Replacements in an antibody Fv against ATP synthase subunit epsilon

The target is ATP synthase F1 subunit epsilon from Bacteroidales.

Target sequence: MKKSELQLNIISAEKKLFSGAVASVVIPGISGRFGVYPDHAPLISPLTEGDITYLENGTEKSLEVHGGIAEVNNGVVTICVI

Starting Fv, with its heavy chain (HC) and light chain (LC) each numbered sequentially: VH: QVQLQESGPGLVKPSETLSLTCTVSGFSLSGPILHWVRQAPGKGLEWLGVILNERYAFYNTPFTSRLTISVDTSKNQFSLKLSSVTAADTAVYYCARQGYELEMHWGQGTLVTVSS VL: EIVLTQSPDFQSVTPKEKVTITCRASQSVRNSHHWYQQKPDQSPKLLIKHASKLASGIPSRFSGSGSGTDFTLTINSLEAEDAATYYCQQTKNIIYTFGQGTKLEIK

The predicted pose of the binder on its target:
């Protein structure tokens, strides 16, 4: 994994929806949308409904979610979605 | 076929802890979205909380200090503990599993009465 | 907390009539809004998901509409078996809430 990238994992109750390297991800947190970039400090944030958007190989992609939780640690972002 | 069954004592004394178990069959508990909902006699539905990915529990605001939801995947069970109960906690308690695309599976409910 | 207010609280209706139940949210829930039916001594049953999508196995006489803060459940030709209490629910945030319920009875 390049130091300029994050490992993003998006999982639902029953399957993995995405796994791969991304330059960034924007997450619909309960207190507002927030962006995660490489070297982001650790956090755990509950999600509201909205879109997860992420930048994969220069292409912006989007996934609609209805809540969940995001965990950021050491360049790894794991999002459990509803 | 997914099935849920609530179990626990039907009578709990005031100030004690109400403890219920939901036994789930027809799917693995690894990764499910599991809810508790209650309904006082003659009253409406009240959402209590949810546990995601067997780790992350979220509770309705009035219950944040008294409610614990947990999962035991080895027994295909998830549990509710509500501390310091009063007569206001008398209700039918439902467990429910939220599947893909909001497919919901409910238990039949169990009445818990809080009384001396 | 997102408060859901249903109207009416109670309605006495004749079979074959069109019934409309409304739900207002205290803030926008976009389309994260659902309708449940509950008959006496039974578990709640999902009718409408995401404001307007019919849940599996639900008769087409049921429909839902709305977005944001104002939502409507419609029963286009009431059947006797539709006598029940109806609840709206929001799931915008991880903390869910239900409306207070609307009881339908048959005249």
């Amino acid at each position: 994994m390049k130091k300029s990238e994050l490992q993003l994992n998006i999982i639902s109750a029953e399957k993995k929806l995405f796994s791969g390297a991304v330059a960034s991800v924007v997450i619909p947190g309960i207190s507002g949308r927030f962006g995660v970039y490489p070297d982001h400090a650790p956090l755990i944030s509950p999600l509201t409904e909205g879109d997860i958007t992420y930048l994969e190989n220069g292409t912006e992609k989007s996934l609609e979610v209805h809540g969940g939780i995001a965990e950021v640690n050491n360049g790894v972002v794991t999002i459990c979605v509803i | 076929q997914v099935q849920l069954q609530e179990s626990g004592p039907g009578l709990v004394k005031p100030s004690e802890t109400l403890s219920l178990t939901c036994t789930v069959s027809g799917f693995s508990l690894s990764g499910p979205i599991l809810h508790w909902v209650r309904q006082a006699p003659g009253k409406g539905l009240e959402w209590l909380g949810v546990i995601l990915n067997e780790r992350y529990a979220f509770y309705n605001t009035p219950f944040t200090s008294r409610l614990t939801i947990s999962v035991d995947t080895s027994k295909n069970q998830f549990s509710l503990k509500l501390s310091s109960v009063t007569a206001a906690d008398t209700a039918v308690y439902y467990c429910a599993r939220q599947g893909y695309e909001l497919e919901m599976h409910w238990g039949q409910g169990t009445l818990v009465t809080v009384s001396s | 907390e997102i408060v859901l207010t249903q109207s009416p609280d109670f309605q006495s209706v004749t079979p074959k009539e069109k019934v409309t139940i409304t739900c207002r949210a205290s803030q926008s829930v976009r389309n994260s809004h659902h309708w449940y039916q509950q008959k006496p001594d039974q578990s709640p049953k999902l009718l409408i998901k995401h404001a307007s999508k019919l849940a599996s196995g639900i008769p087409s006489r049921f429909s839902g509409s709305g977005s944001g803060t104002d939502f409507t459940l419609t029963i286009n030709s009431l059947e006797a078996e539709d006598a029940a209490t109806y609840y709206c629910q929001q799931t915008k945030n991880i903390i869910y809430t239900f409306g207070q319920g609307t009881k339908l009875e048959i005249k």

All structures and binding outcomes here are computed predictions, and none has been checked by experiment.

The first variant, HC G31L/Y100L, is expected to be a weaker binder than the starting design. It puts leucine in place of a flexible glycine in CDR-H1 and an aromatic residue in CDR-H3. Neither design can be placed reliably on the target, so contacts cannot explain the loss. The start remains the baseline.

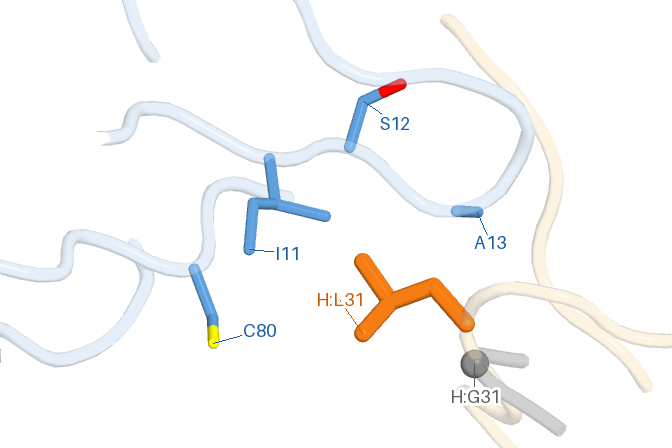
HC G31L near target Ile11, Ser12, Ala13 and Cys80, with the old side chain gray, the new one orange and target residues blue. These views use one predicted model apiece and draw its polar contacts as dashes; some don't hold up in repeat predictions, and the text doesn't count them.

With HC G31L/Y56K, predicted affinity falls. The same leucine now accompanies a change in CDR-H2 from an aromatic ring to a flexible, positively charged chain. The binding geometry is still uncertain, and since Leu31 has not been tested alone, it cannot be singled out as the cause.

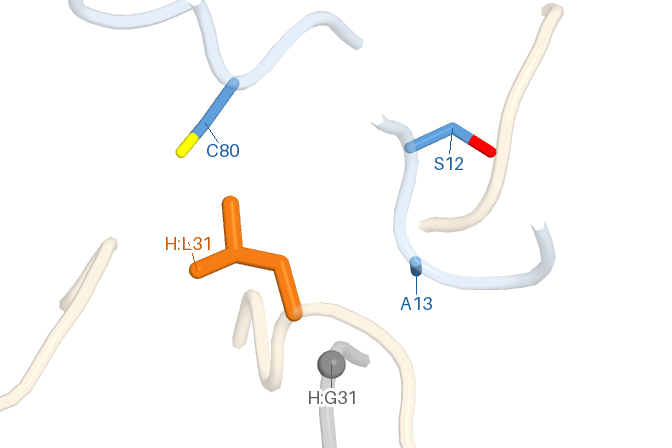
HC G31L beside target Ser12, Ala13 and Cys80.

LC N93G is expected to reduce affinity. Glycine removes a polar side chain from CDR-L3 and may loosen the loop, although there is no dependable model of the complex to support that reading.

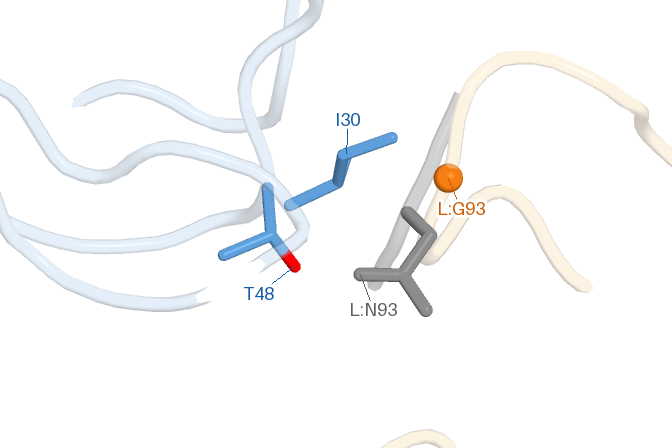
LC N93G with target Ile30 and Thr48.

Pairing HC L52T with LC S32H gives a predicted loss. The CDR-H2 side chain becomes smaller and more polar, while CDR-L1 acquires an imidazole ring. The Fv again has no trustworthy placement, and the baseline is unchanged.

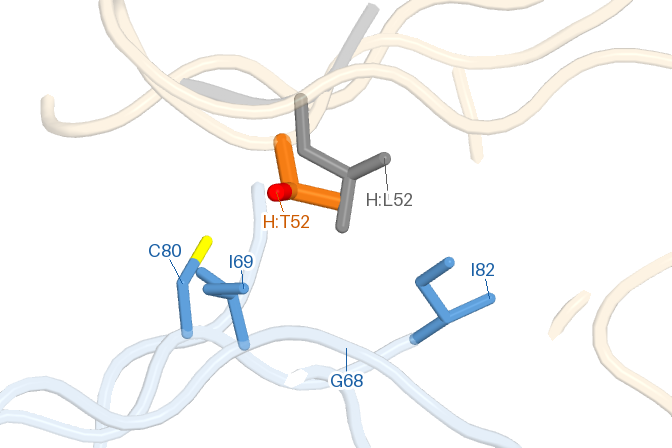
HC L52T near target Gly68, Ile69, Cys80 and Ile82.

HC L52F is expected to enhance affinity greatly. Where the leucine design has no well-defined binding mode, Phe52 rests on target Gly68, Ile69 and Cys80, all in strands. Glycine has no side chain and can leave a shallow hollow among hydrophobic neighbours, which a broad, flat ring plausibly fills better than leucine does. This single replacement accounts for the gain and enters the baseline.

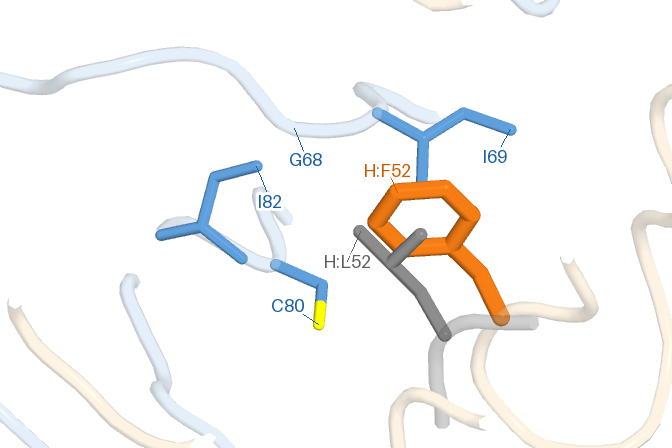
HC L52F with target Gly68, Ile69, Cys80 and Ile82.

For HC F52L/Q98R, predicted binding is much weaker. In the baseline, Phe52 covers its hydrophobic patch and Gln98 of CDR-H3 lies against target Ile82; in the variant, the whole placement becomes uncertain again. Removing the ring is the likely cause, given the previous result, though a charged arginine beside isoleucine may contribute. Phe52 and Gln98 stay.

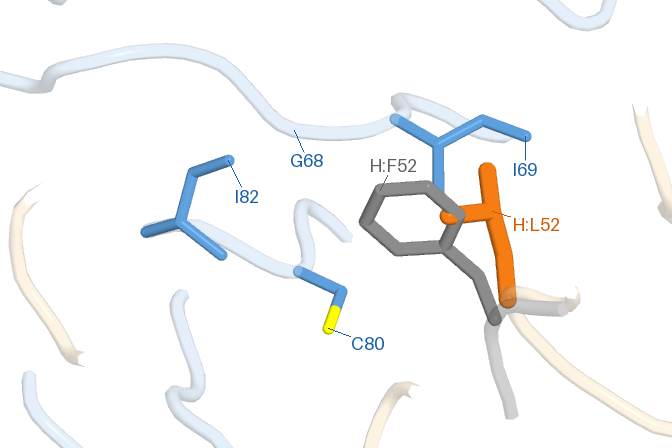
HC F52L, with the variant laid onto the earlier design's pose, near target Gly68, Ile69, Cys80 and Ile82.

LC V29R/N31Y is expected to be a weaker binder. Both CDR-L1 positions only graze target Glu49, before and after. Arginine might seem a natural partner for that glutamate, but no salt bridge appears: opposite charges also need suitable geometry to pair. The contacts leave the loss unexplained.

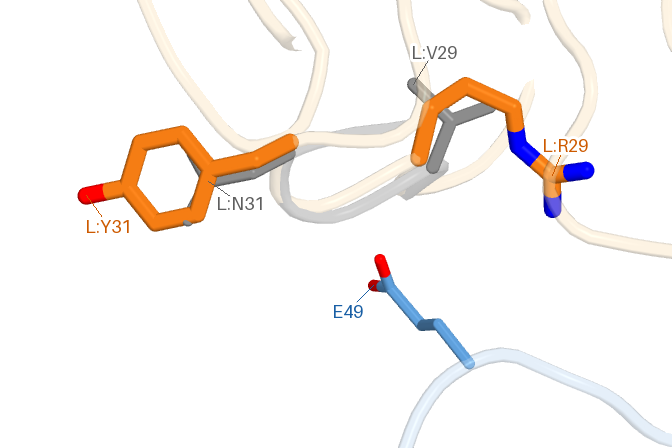
LC V29R/N31Y beside target Glu49.

With HC S30V/G31L, predicted affinity rises. Previously, Ser30 and Gly31 only brush the region around the target's Ser12 to Glu14 loop. Now Val30 packs against target Ile11, Glu14 and Lys15, while Leu31 meets target Ile11, Ser12, Ala13 and Cys80. Both form main-chain hydrogen bonds with the backbone of target Ala13, suggesting that the larger nonpolar side chains help seat one loop against the other. Elsewhere, LC Asn31 gains a backbone hydrogen bond to target Glu49, and HC Ile33 leaves target Cys80.

Both replacements join the baseline, with the credit shared. G31L also appears in two earlier losing variants, so its value may depend on its partner replacement or on having HC Phe52 in place.

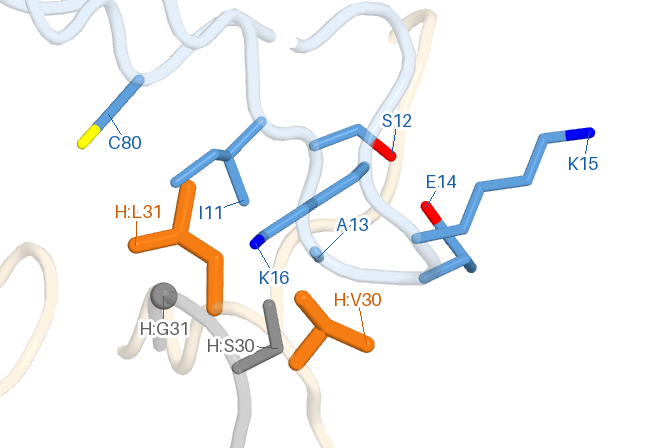
HC S30V/G31L along target Ile11 to Lys16, with target Cys80.

HC R55K/G99H brings a predicted loss. Lys55 in CDR-H2 preserves the salt bridge that arginine makes with target Glu71. His99 packs against target Glu14 and hydrogen-bonds to it, where glycine hardly reaches it. However, HC Arg97 loses its salt bridge to that glutamate, and HC Tyr100 loses both a backbone hydrogen bond to it and contact with target Ser12. Histidine may be displacing better partners, so a new contact must be weighed against those it disturbs.

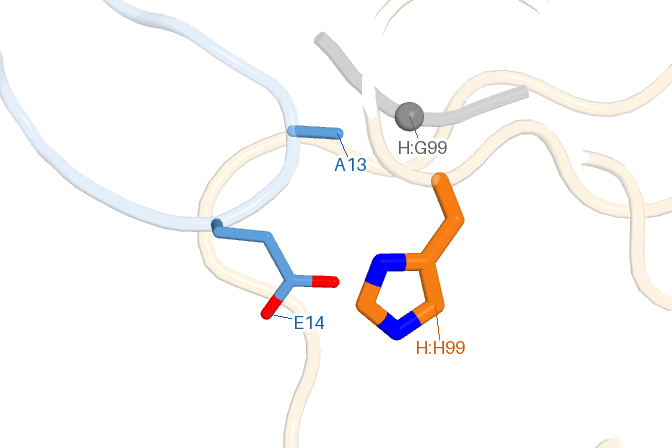
HC G99H with target Ala13 and Glu14.

Combining HC E103N and LC Y96F is expected to reduce affinity. Asn103 in CDR-H3 lightly touches target Glu14, whereas the original glutamate has no stable contact. In CDR-L3, Phe96 lacks the tyrosine's marginal contact with target Ile82. The cost may be indirect, since HC Phe52 comes away from target Gly68 and LC Ser32 loses a backbone hydrogen bond to target Glu49.

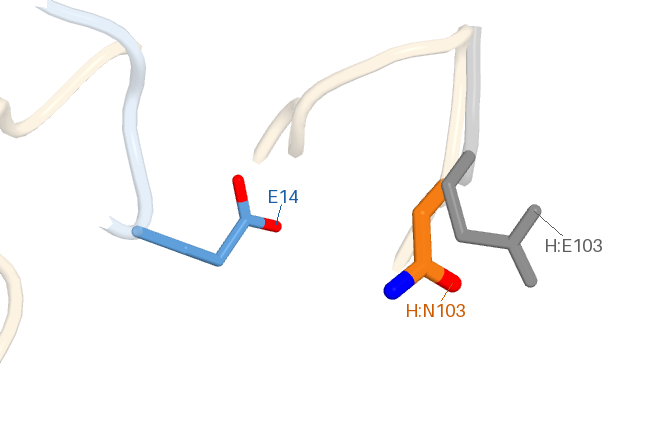
HC E103N near target Glu14.

Predicted affinity falls sharply for HC R55Y with LC Y96E. Tyrosine cannot replace the arginine's salt bridge to target Glu71, and neither new residue holds a steady contact. Target Glu49 also loses packing from LC Arg30 and a backbone hydrogen bond from LC Ser32. The broken charge pair is a plausible cause, but so is an acid placed where LC Tyr96 skims hydrophobic target Ile82.

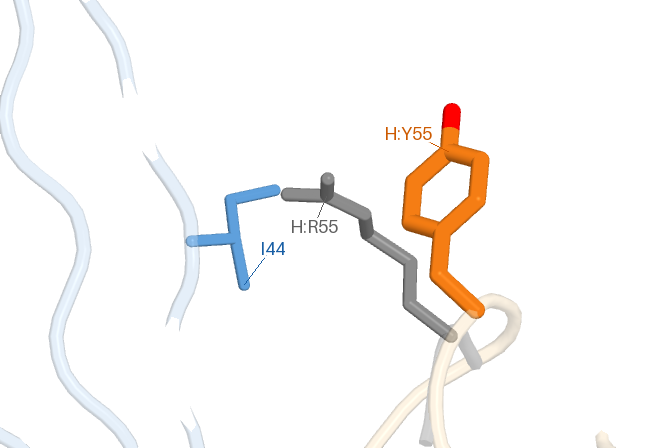
HC R55Y, with the old binder laid onto the new pose, near target Ile44.

HC E101P makes predicted binding weaker. The CDR-H3 glutamate makes only glancing contact with target His66 and Ile82, and proline keeps neither. HC Tyr100 gains packing against target Val65 and LC Arg30 gains a hydrogen bond to target Thr48, so the contacts offer no clear explanation. Proline restricts the backbone and lacks an amide hydrogen, which may suit this loop poorly. The baseline still carries only HC S30V/G31L/L52F.

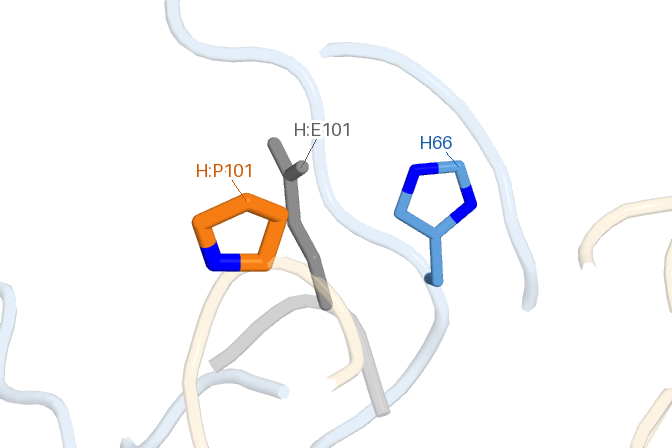
HC E101P beside target His66.

The variant with HC F58L and LC K92Y is expected to be a much stronger binder. In CDR-H2, Leu58 keeps the phenylalanine's contact with target Ile69 and adds target Pro46. In CDR-L3, Lys92 offers a backbone hydrogen bond to target Thr48, whereas Tyr92 lies across target Thr48 and Glu49 and bonds to the latter, backbone to backbone. Leucine may fit its nonpolar site better, while the tyrosine ring may give the target strand a broader surface to rest on.

The changes spread further. HC Leu29 gains packing against target Ala13 and Glu14, and HC Phe52 against target Cys80. Meanwhile, HC Arg97 and Tyr100 lose their bonds to target Glu14, and the tyrosine leaves target Ser12, so those interactions appear dispensable here. Both replacements enter the baseline, their separate contributions unknown.

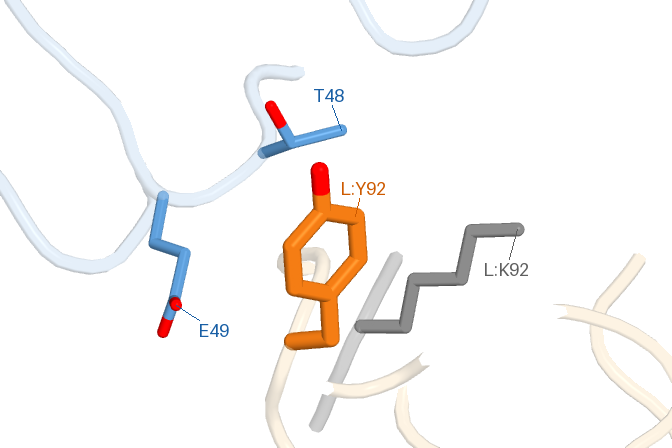
LC K92Y with target Thr48 and Glu49.

HC V30L/L58I leaves predicted affinity about the same. Leu30 keeps the valine's main-chain bond to target Ala13 and its packing against target Glu14 and Lys15, and also reaches target Ile11. Ile58 covers target Pro46 and Ile69 just as leucine does. The two sites seem to tolerate similar aliphatic side chains, at least in combination. Val30 and Leu58 are retained.

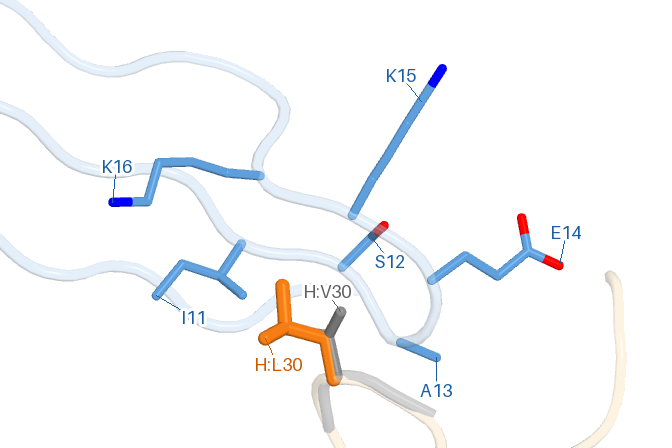
HC V30L along target Ile11 to Lys16.

A large predicted loss follows from HC Q98T/E101P. Threonine maintains the glutamine's contact with target Ile82, and position 101 has no lasting contact either way. Around them, HC Leu29, Leu31 and Tyr56 lose packing against target Glu14, Ala13 and Thr78, respectively. HC Ile33, Arg97 and Tyr100 gain contacts with target Ile82, Glu14 and Ser12, apparently without compensating. A reshaped CDR-H3 may be shifting the neighbouring loops.

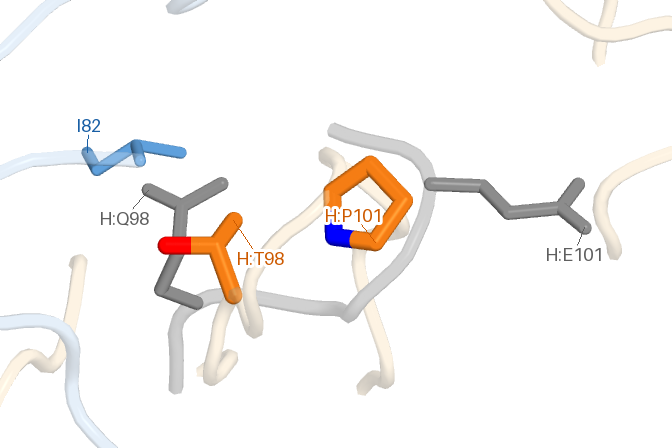
HC Q98T/E101P near target Ile82.

With LC I95F, predicted binding is essentially unchanged. The CDR-L3 isoleucine has no persistent contact, while phenylalanine reaches target Ile30 and Pro46. HC Leu31, however, loses its packing against target Ala13, perhaps offsetting the added hydrophobic contact. The baseline keeps Ile95.

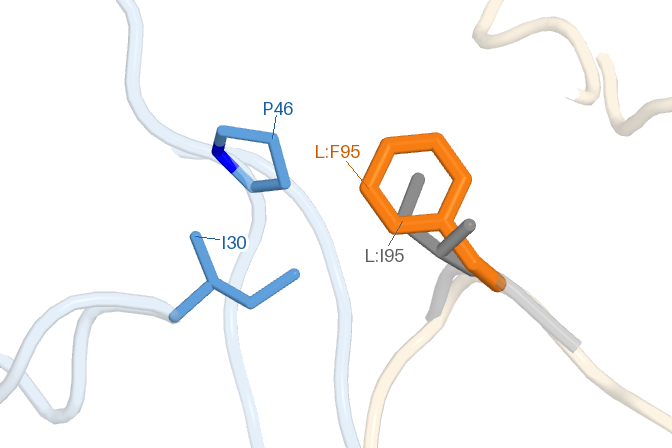
LC I95F with target Ile30 and Pro46.

HC G99T/E101P is expected to be a far weaker binder. Neither original residue steadily engages the target. Thr99 just skims target Glu14, Pro101 finds no partner, and HC Leu29 loses its packing against that glutamate. These small changes hardly explain so large a loss. Exchanging glycine for a branched residue and adding proline may constrain CDR-H3 into an unfavourable shape.

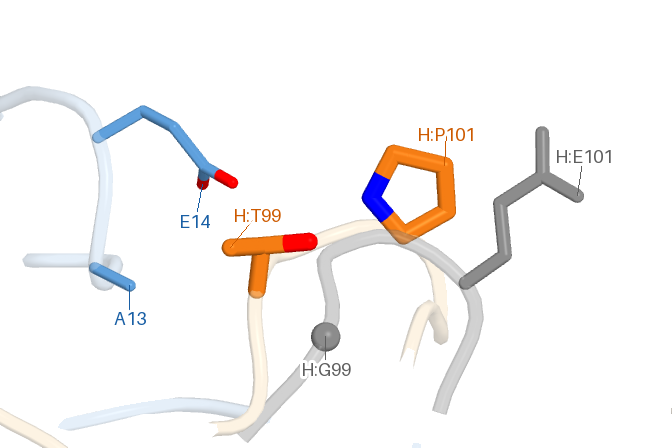
HC G99T/E101P, with the old binder laid onto the new pose, near target Ala13 and Glu14.

The best design overall carries HC S30V/G31L/L52F/F58L and LC K92Y. Its interface is modelled with confidence, and it is expected to be a much stronger binder than the start.

Final sequence: VH: QVQLQESGPGLVKPSETLSLTCTVSGFSLVLPILHWVRQAPGKGLEWLGVIFNERYALYNTPFTSRLTISVDTSKNQFSLKLSSVTAADTAVYYCARQGYELEMHWGQGTLVTVSS VL: EIVLTQSPDFQSVTPKEKVTITCRASQSVRNSHHWYQQKPDQSPKLLIKHASKLASGIPSRFSGSGSGTDFTLTINSLEAEDAATYYCQQTYNIIYTFGQGTKLEIK

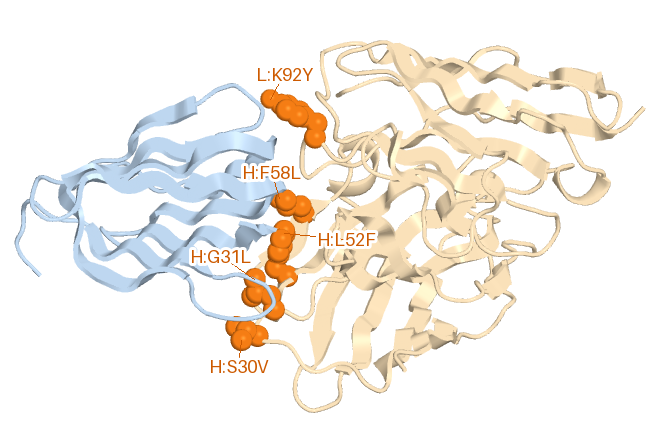
The whole final complex, with the target pale blue, the binder pale orange and side chains that differ from the start as orange spheres.

Against this target, the predictions favor hydrophobic cover for the strand surface around target Gly68, Ile69, Cys80 and Ile82. Phenylalanine at HC 52 has the clearest support, as the only gain traced to a single replacement. Beside it, leucine or isoleucine at HC 58 meets target Pro46 and Ile69. HC Tyr56 extends the packing and hydrogen-bonds to target Glu71, which also pairs with a positive charge at HC 55.

Around that patch, the favored designs combine packing with main-chain hydrogen bonds. Aliphatic residues at HC 29 to 31 hold the loop around target Ala13. LC Tyr92 and Ile94 lie along the strand from target Pro46 to Glu49, while LC Arg30 and Ser32 supply charged and polar partners for that glutamate.

The predictions disfavor smaller side chains at HC 52, proline at HC 101 and, in the starting design, glycine at LC 93. Paired replacements also argue, less directly, against removing the charge at HC 55 or replacing HC Gly99 or LC Tyr96. An added contact does not by itself bring a predicted gain, because its value depends on how the rest of the interface responds.